The surface we are looking at is a patch of helices and an adjoining loop on an ANTAR domain-containing protein from Streptomyces. It offers a binder aromatic and aliphatic side chains to lean on, and polar groups for hydrogen bonds.

Here is the target: MTADIPASASPAEDAARGNAEHALERVRELQQENTQLHEAVRSHAVVDQAIGVVIATGRLRPEQGWNALVGVSQHTNIKLRHVAELVVEWARTGHLASDVRAELEQQLDRAHAPRPRG

And here is the starting binder, a nanobody: QVQLQESGGGLVQPGGSLRLSCAASGFTFSEYHMSWVRQAPGEGREWVSYIEGGDGSTYYARSVKGRFTIARDNVKNTLYLLMDSLKSDDTAVYYCARGEDGNLGSPPKYHWGQGTQVTVSS

This is the structural model for those sequences.
């Protein structure tokens, strides 16, 4: 089916249609933003949990735990939320994939050593 | 060759604002997670902010959350740090940092810029 195209709309009708389309676009944008904000809150919560695990494991100050966790993400190119999820699961189960575990250990060693050059 | 050049530091009063920039070259900037790192005299380095490659997710140290904003411009290959509500504790040299590729199982290494000094004093 194709509906017949109505006669050309007047300027006022075009403006009203444009306003309605703009309002619907704004609703969709706000819904997307709300979803993104909720995901950001959840992401930061698990990162904070993981920092706590790292602090406990390495006997670190909070900023050192943050440094180590970000370092794992930055050096492995794994997203920070995913690194955090793995670390929190490790606190529960005792299991962490050997490559991530090895990198975490390197970052903990770096937190305690004099700064390397290069 | 990877090059990172920070700029925009200076002397500012408490409560003031600064914008730091880091010009990046020698690599595909958009693909890398990037950090702002600061070091005050006699202290270790602190990762203050982190922005991911892909979708550009941002993260902040607790000490700067709500006051600092990290951003990237992947067209200009430039990383930014917008600093608001500056305090004396923010006084440090600020570095732009990228992780070094391909050193599996080795101590982690980073590419750094030369740093830009931020001084917050009344």
């Amino acid at each position: 089916m194709t509906a017949d195209i109505p006669a050309s709309a007047s300027p006022a009708e075009d403006a009203a249609r444009g306003n309605a389309e703009h309002a619907l676009e704004r609703v969709r944008e706000l819904q997307q933003e709300n979803t993104q904000l909720h995901e950001a809150v959840r992401s930061h919560a698990v990162v904070d949990q993981a920092i706590g695990v790292v602090i406990a494991t390495g006997r670190l100050r909070p900023e050192q735990g943050w440094n180590a966790l970000v370092g794992v993400s930055q050096h492995t190119n794994i997203k920070l939320r995913h690194v955090a999820e793995l670390v929190v699961e490790w606190a529960r189960t005792g299991h962490l994939a050997s490559d991530v575990r090895a990198e975490l250990e390197q970052q903990l060693d770096r937190a305690h050593a004099p700064r390397p050059r290069g | 060759q990877v090059q990172l050049q920070e700029s925009g530091g200076g002397l500012v009063q408490p409560g003031g604002s600064l914008r730091l920039s880091c010009a990046a070259s020698g690599f595909t900037f958009s693909e890398y997670h990037m950090s702002w790192v600061r070091q005050a005299p006699g202290e270790g380095r602190e990762w203050v902010s982190y922005i991911e490659g892909g979708d550009g997710s941002t993260y902040y140290a607790r000490s700067v959350k709500g006051r600092f904003t990290i951003a990237r411009d992947n067209v200009k290959n430039t990383l930014y740090l917008l600093m608001d509500s500056l305090k004396s504790d923010d006084t440090a040299v600020y570095y732009c940092a990228r992780g070094e590729d391909g050193n599996l199982g080795s101590p982690p290494k980073y590419h750094w810029g030369q740093g830009t000094q931020v001084t917050v004093s009344s």

Numbering is sequential along each chain, with no antibody scheme. Every structure and binding effect here was computed, not measured. Each step mutated the best design so far, which I'll call the template.

## Step 1: Position 53

We begin with alanine in place of Gly53, in CDR2, which gave a tighter predicted binder. Neither residue held a steady target contact, so the benefit was perhaps indirect, from a stiffer loop. Elsewhere, binder His33 gained a backbone hydrogen bond to target Asn77, while binder Asn103 lost its bond to target His75. This became the template.

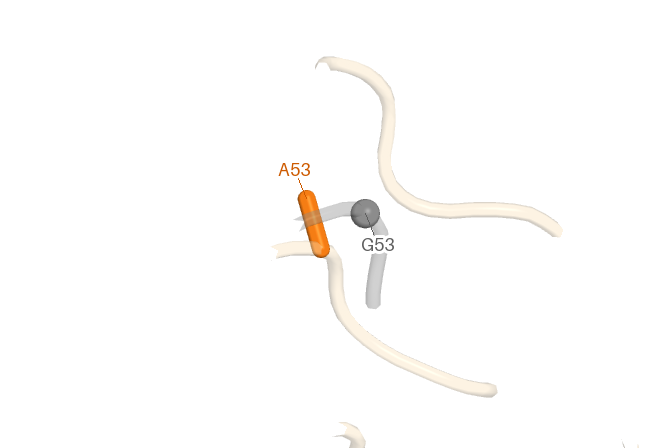
Alanine (orange) in place of Gly53 (gray), with no target residue, otherwise blue, near enough to draw. Throughout, dashed lines are the polar contacts of just the one model drawn; the discussion ignores those that don't recur across predictions.

## Step 2: Position 33

With asparagine in place of His33, in CDR1, predicted affinity decreased relative to the template. Histidine had rested against Asn77 and Lys79 of the target's loop. The smaller asparagine kept some hydrogen bonding to that loop but lost the packing, which may explain the drop.

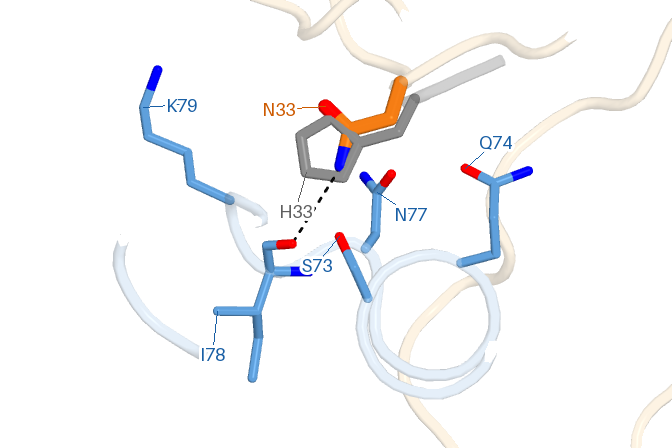
Asparagine in place of His33, beside target Asn77, Ile78 and Lys79.

## Step 3: Position 58

For alanine in place of Thr58, in CDR2, computed affinity was far lower. Threonine had made a backbone hydrogen bond to target His44, which alanine could also make. The variant could not be placed reliably on the target, and the contacts don't explain why.

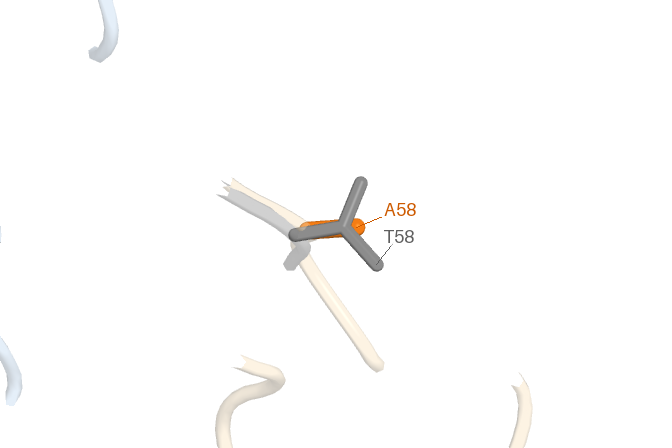
Alanine in place of Thr58, with no target residue close enough to show.

## Step 4: Positions 33, 35, 98 and 106

When the binder took on leucine in place of His33, glutamine in place of Ser35, serine in place of Arg98 and leucine in place of Ser106, its predicted engagement was severely impaired. No dependable pose emerged. His33 had hydrogen-bonded to the target's loop and Ser35 to target Gln74, but we can't single out any mutation.

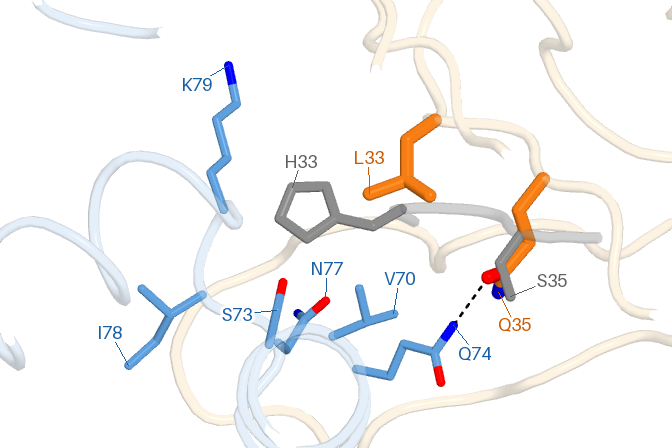
Leucine in place of His33 and glutamine in place of Ser35, near target Gln74, Asn77 and Lys79.

## Step 5: Positions 32, 34, 35 and 104

As a result of isoleucine in place of Tyr32, Ser35 and Leu104, plus leucine in place of Met34, modelled affinity fell sharply. The pose was uncertain. Isoleucine cannot reproduce serine's side-chain hydrogen bond to target Gln74, and Leu104 had lain against target Asp99, so several causes were possible.

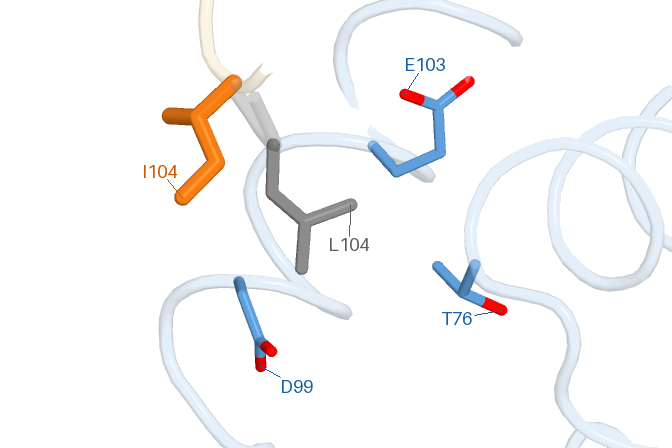
Isoleucine in place of Leu104, near target Thr76, Asp99 and Glu103.

## Step 6: Position 98

Here glutamine in place of Arg98 was examined, and predicted binding was greatly diminished, leaving no trustworthy pose. Arginine had only grazed target Gln74, so contacts explain little. It may instead have supported the shape of CDR3.

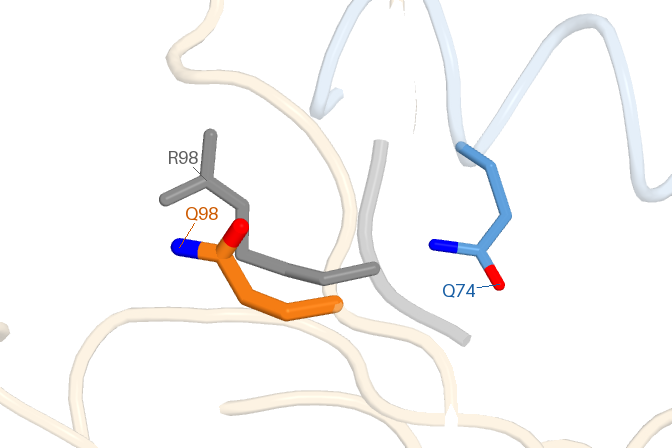
Glutamine in place of Arg98, near target Gln74.

## Step 7: Position 33

Next came arginine in place of His33, and the result was a far looser predicted binder, with no settled pose. Histidine had fitted against target Asn77 and Lys79. A long, positive side chain plausibly crowded that loop or repelled the lysine.

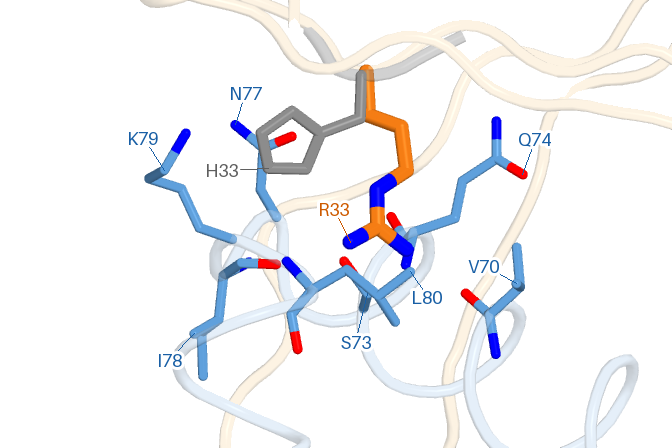
Arginine in place of His33, laid onto the template's pose, near target Gln74, Asn77 and Lys79.

## Step 8: Positions 33, 99, 104 and 110

With asparagine in place of both His33 and Gly99, arginine in place of Leu104 and isoleucine in place of Tyr110, computed affinity decreased steeply. There was no reliable complex to inspect. Binder Gly99 had sat close to target Gln74 and His75, where a side chain might not fit, though its effect wasn't isolated.

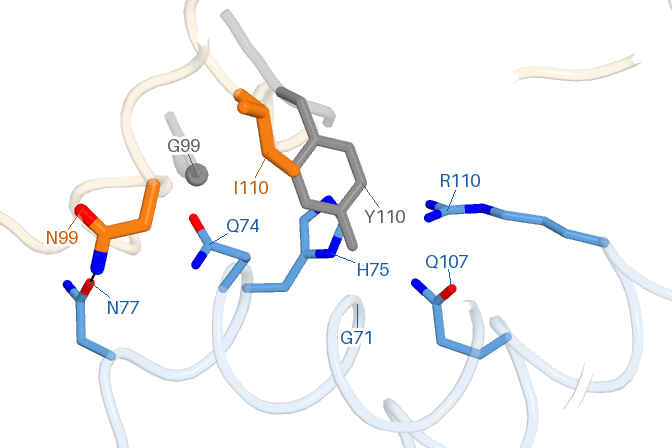
Isoleucine in place of Tyr110 and asparagine in place of Gly99, near target Gln74, His75 and Gln107.

## Step 9: Position 100

For arginine in place of Glu100, in CDR3, predicted affinity was similar to the template's. Both residues merely brushed target His75, suggesting that charge mattered little here. The mutation was not kept.

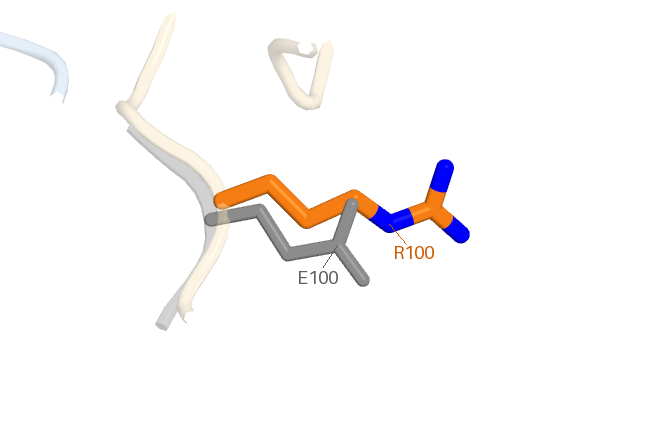
Arginine in place of Glu100, with no target residue near enough to draw.

## Step 10: Positions 33, 54, 101 and 110

When the binder took on asparagine in place of His33, aspartate in place of Gly54, lysine in place of Asp101 and isoleucine in place of Tyr110, its modelled engagement was impaired. The new aspartate formed a salt bridge with target Lys79. However, position 33 lost its hydrogen bonds to the target's loop, and position 110 those to target Gly71 and Gln107. The losses may have outweighed the gain.

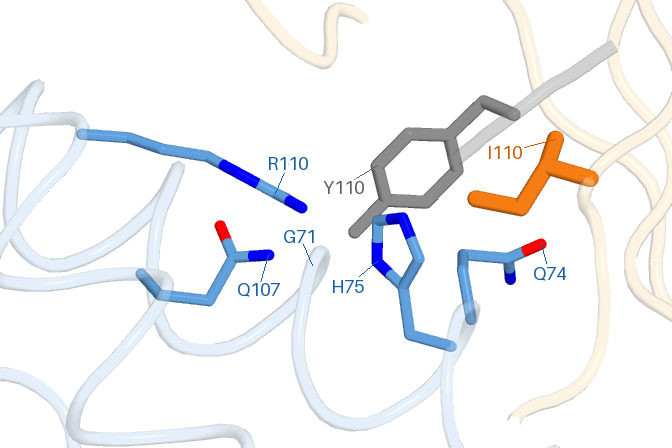
Isoleucine in place of Tyr110, near target Gly71, Gln74, His75 and Gln107.

## Step 11: Positions 31, 33, 100 and 110

As a result of aspartate in place of both Glu31 and Glu100, asparagine in place of His33 and isoleucine in place of Tyr110, predicted affinity decreased. Binder Asp31 preserved a backbone hydrogen bond to target Asn77, and binder Asp100 added one to target Gln74. That apparently did not offset losses such as the histidine's packing and the tyrosine's hydrogen bonds.

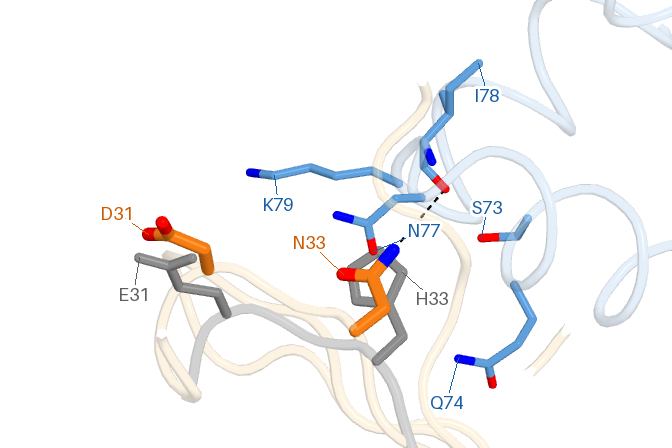
Asparagine in place of His33 and aspartate in place of Glu31, near target Gln74, Asn77 and Ile78.

## Step 12: Position 59

Here leucine in place of Tyr59, in CDR2, was examined, and computed binding was much diminished. Tyrosine had nestled among target His44, Val47, Trp66 and Leu80, whereas the variant found no convincing pose. Leucine is hydrophobic too, so this patch probably needs the breadth of a ring.

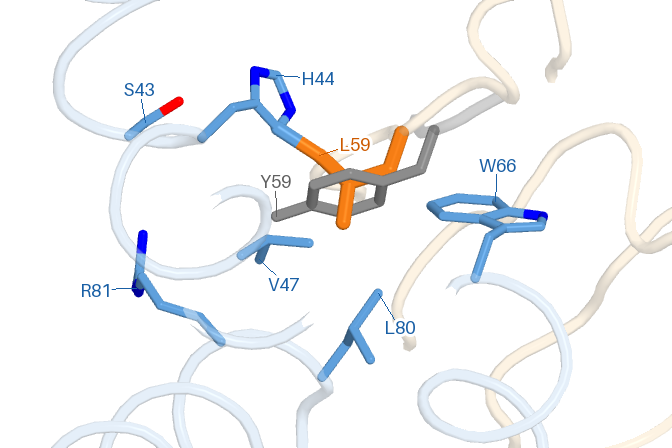
Leucine in place of Tyr59, among target His44, Val47, Trp66 and Leu80.

## Step 13: Position 57

Then came isoleucine in place of Ser57, also in CDR2, giving a tighter predicted binder than the template. Serine had lightly touched target Lys79, while isoleucine just reached target Ala40, Ser43 and His44. Extra nonpolar surface near that helix may have helped, although binder Glu52 lost its salt bridge to target Lys79. This became the template, with Ala53 retained.

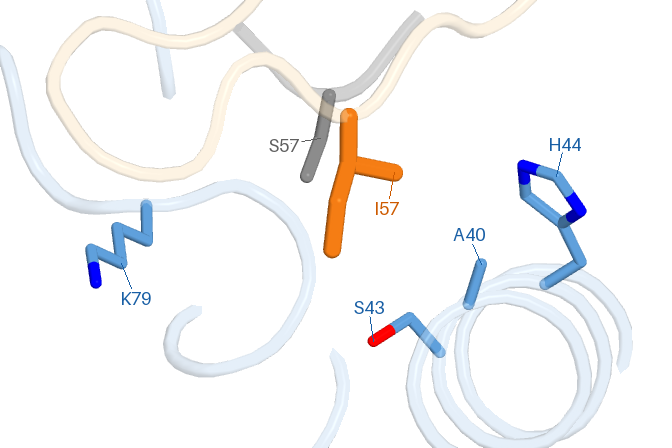
Isoleucine in place of Ser57, near target Ala40, Ser43, His44 and Lys79.

## Step 14: Positions 33, 58, 101 and 110

With asparagine in place of His33, alanine in place of Thr58, lysine in place of Asp101 and isoleucine in place of Tyr110, predicted affinity increased. Asn33 gave up histidine's packing but hydrogen-bonded to target Asn77 and Ile78. Lys101 leaned on that same Asn77, where aspartate had made no steady contact. Ala58 kept the backbone bond to target His44, and Ile110 stayed against target Gln74 and His75 without tyrosine's hydrogen bonds.

Notice that Asn33 and Ala58 had each hurt alone on the earlier template, so their effects seem to depend on context. All four mutations entered the template, and none can take sole credit.

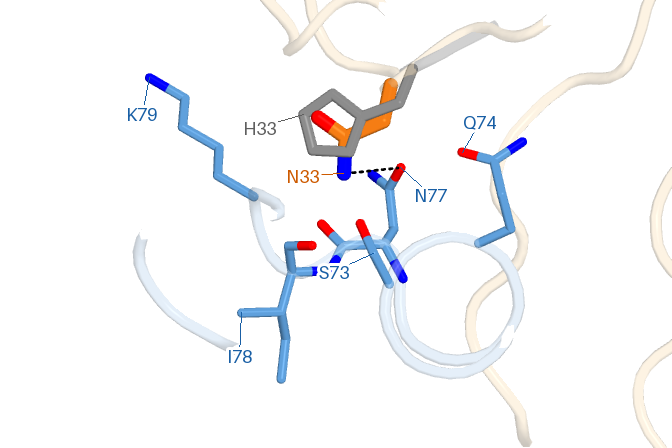
Asparagine in place of His33, beside target Gln74, Asn77, Ile78 and Lys79.

## Step 15: Position 99

For leucine in place of Gly99, in CDR3, modelled affinity was far lower than the new template's, and the pose was unresolved. Glycine had skimmed target Gln74 and Asn77. A bulky side chain likely lacked room or distorted CDR3.

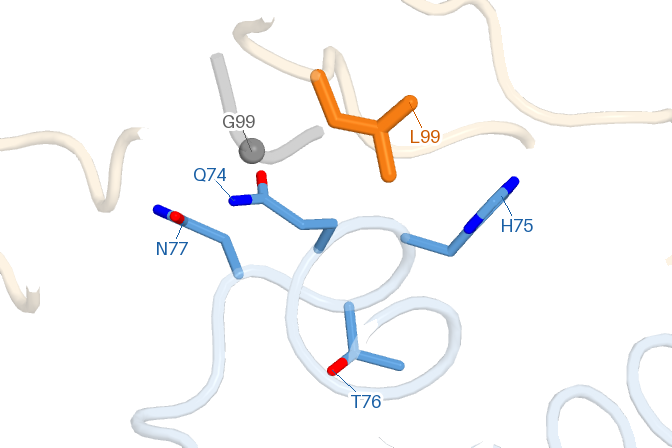
Leucine in place of Gly99, near target Gln74, His75, Thr76 and Asn77.

## Step 16: Positions 33, 59, 99 and 110

When the binder took on aspartate in place of Asn33, asparagine in place of Tyr59, serine in place of Gly99 and threonine in place of Ile110, its predicted engagement was badly impaired. Asp33 traded hydrogen bonds for a salt bridge with target Lys79, and Ser99 remained a glancing contact. Asn59 no longer covered target Ser43, His44 and Val47, while Thr110 held no steady contact. Lost packing was a plausible cause.

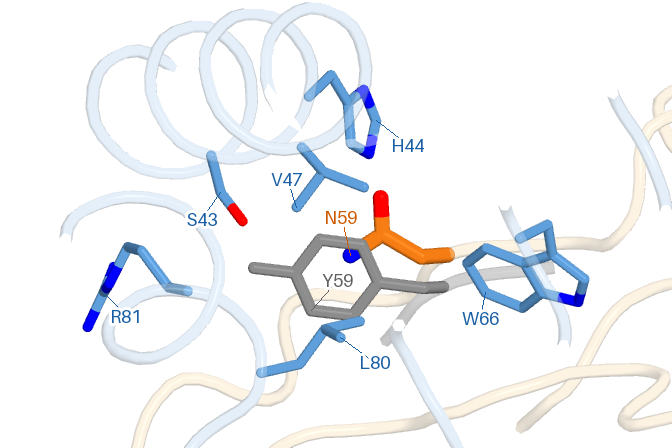
Asparagine in place of Tyr59, among target Ser43, His44, Val47, Trp66 and Leu80.

## Step 17: Position 32

With phenylalanine in place of Tyr32, in CDR1, computed affinity held about level. Either ring lay against target Asn77, suggesting the hydroxyl was dispensable. The template kept its tyrosine.

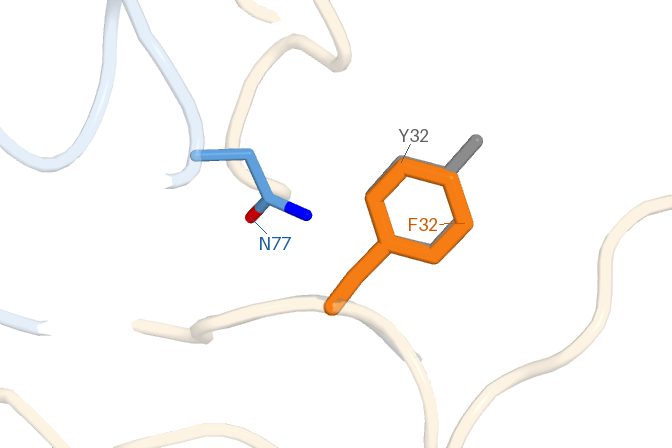
Phenylalanine in place of Tyr32, beside target Asn77.

## What the predictions favor

The best design came from step 14. It carried Asn33, Ala53, Ile57, Ala58, Lys101 and Ile110, and was predicted to bind far better than the start.

Here is its sequence: QVQLQESGGGLVQPGGSLRLSCAASGFTFSEYNMSWVRQAPGEGREWVSYIEAGDGIAYYARSVKGRFTIARDNVKNTLYLLMDSLKSDDTAVYYCARGEKGNLGSPPKIHWGQGTQVTVSS

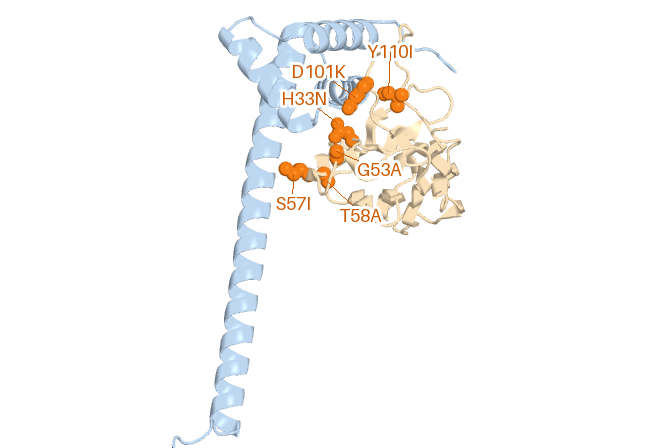
The final complex, with the target pale blue, the binder pale orange and the side chains that differ from the start as orange spheres.

So what does this target want? The predictions favor a broad aromatic side chain at binder position 59, against target His44, Val47, Trp66 and Leu80, with nonpolar Ile57 nearby and alanine at 53. Binder Trp47 and Tyr50, never varied, covered the target helix bearing Gln74. That glutamine also met the binder's small, polar Ser35 and a hydrophobic side chain at 110.

Around target Asn77, they favor a ring at binder position 32 and a compact hydrogen-bonding residue at 33, either histidine or, alongside Ala58, Lys101 and Ile110, asparagine.

They argue against arginine at binder position 33, bulk at Gly99, shrinking Tyr59 and replacing Arg98. And don't count on a new salt bridge to target Lys79, since both variants that gained one were predicted to bind less well.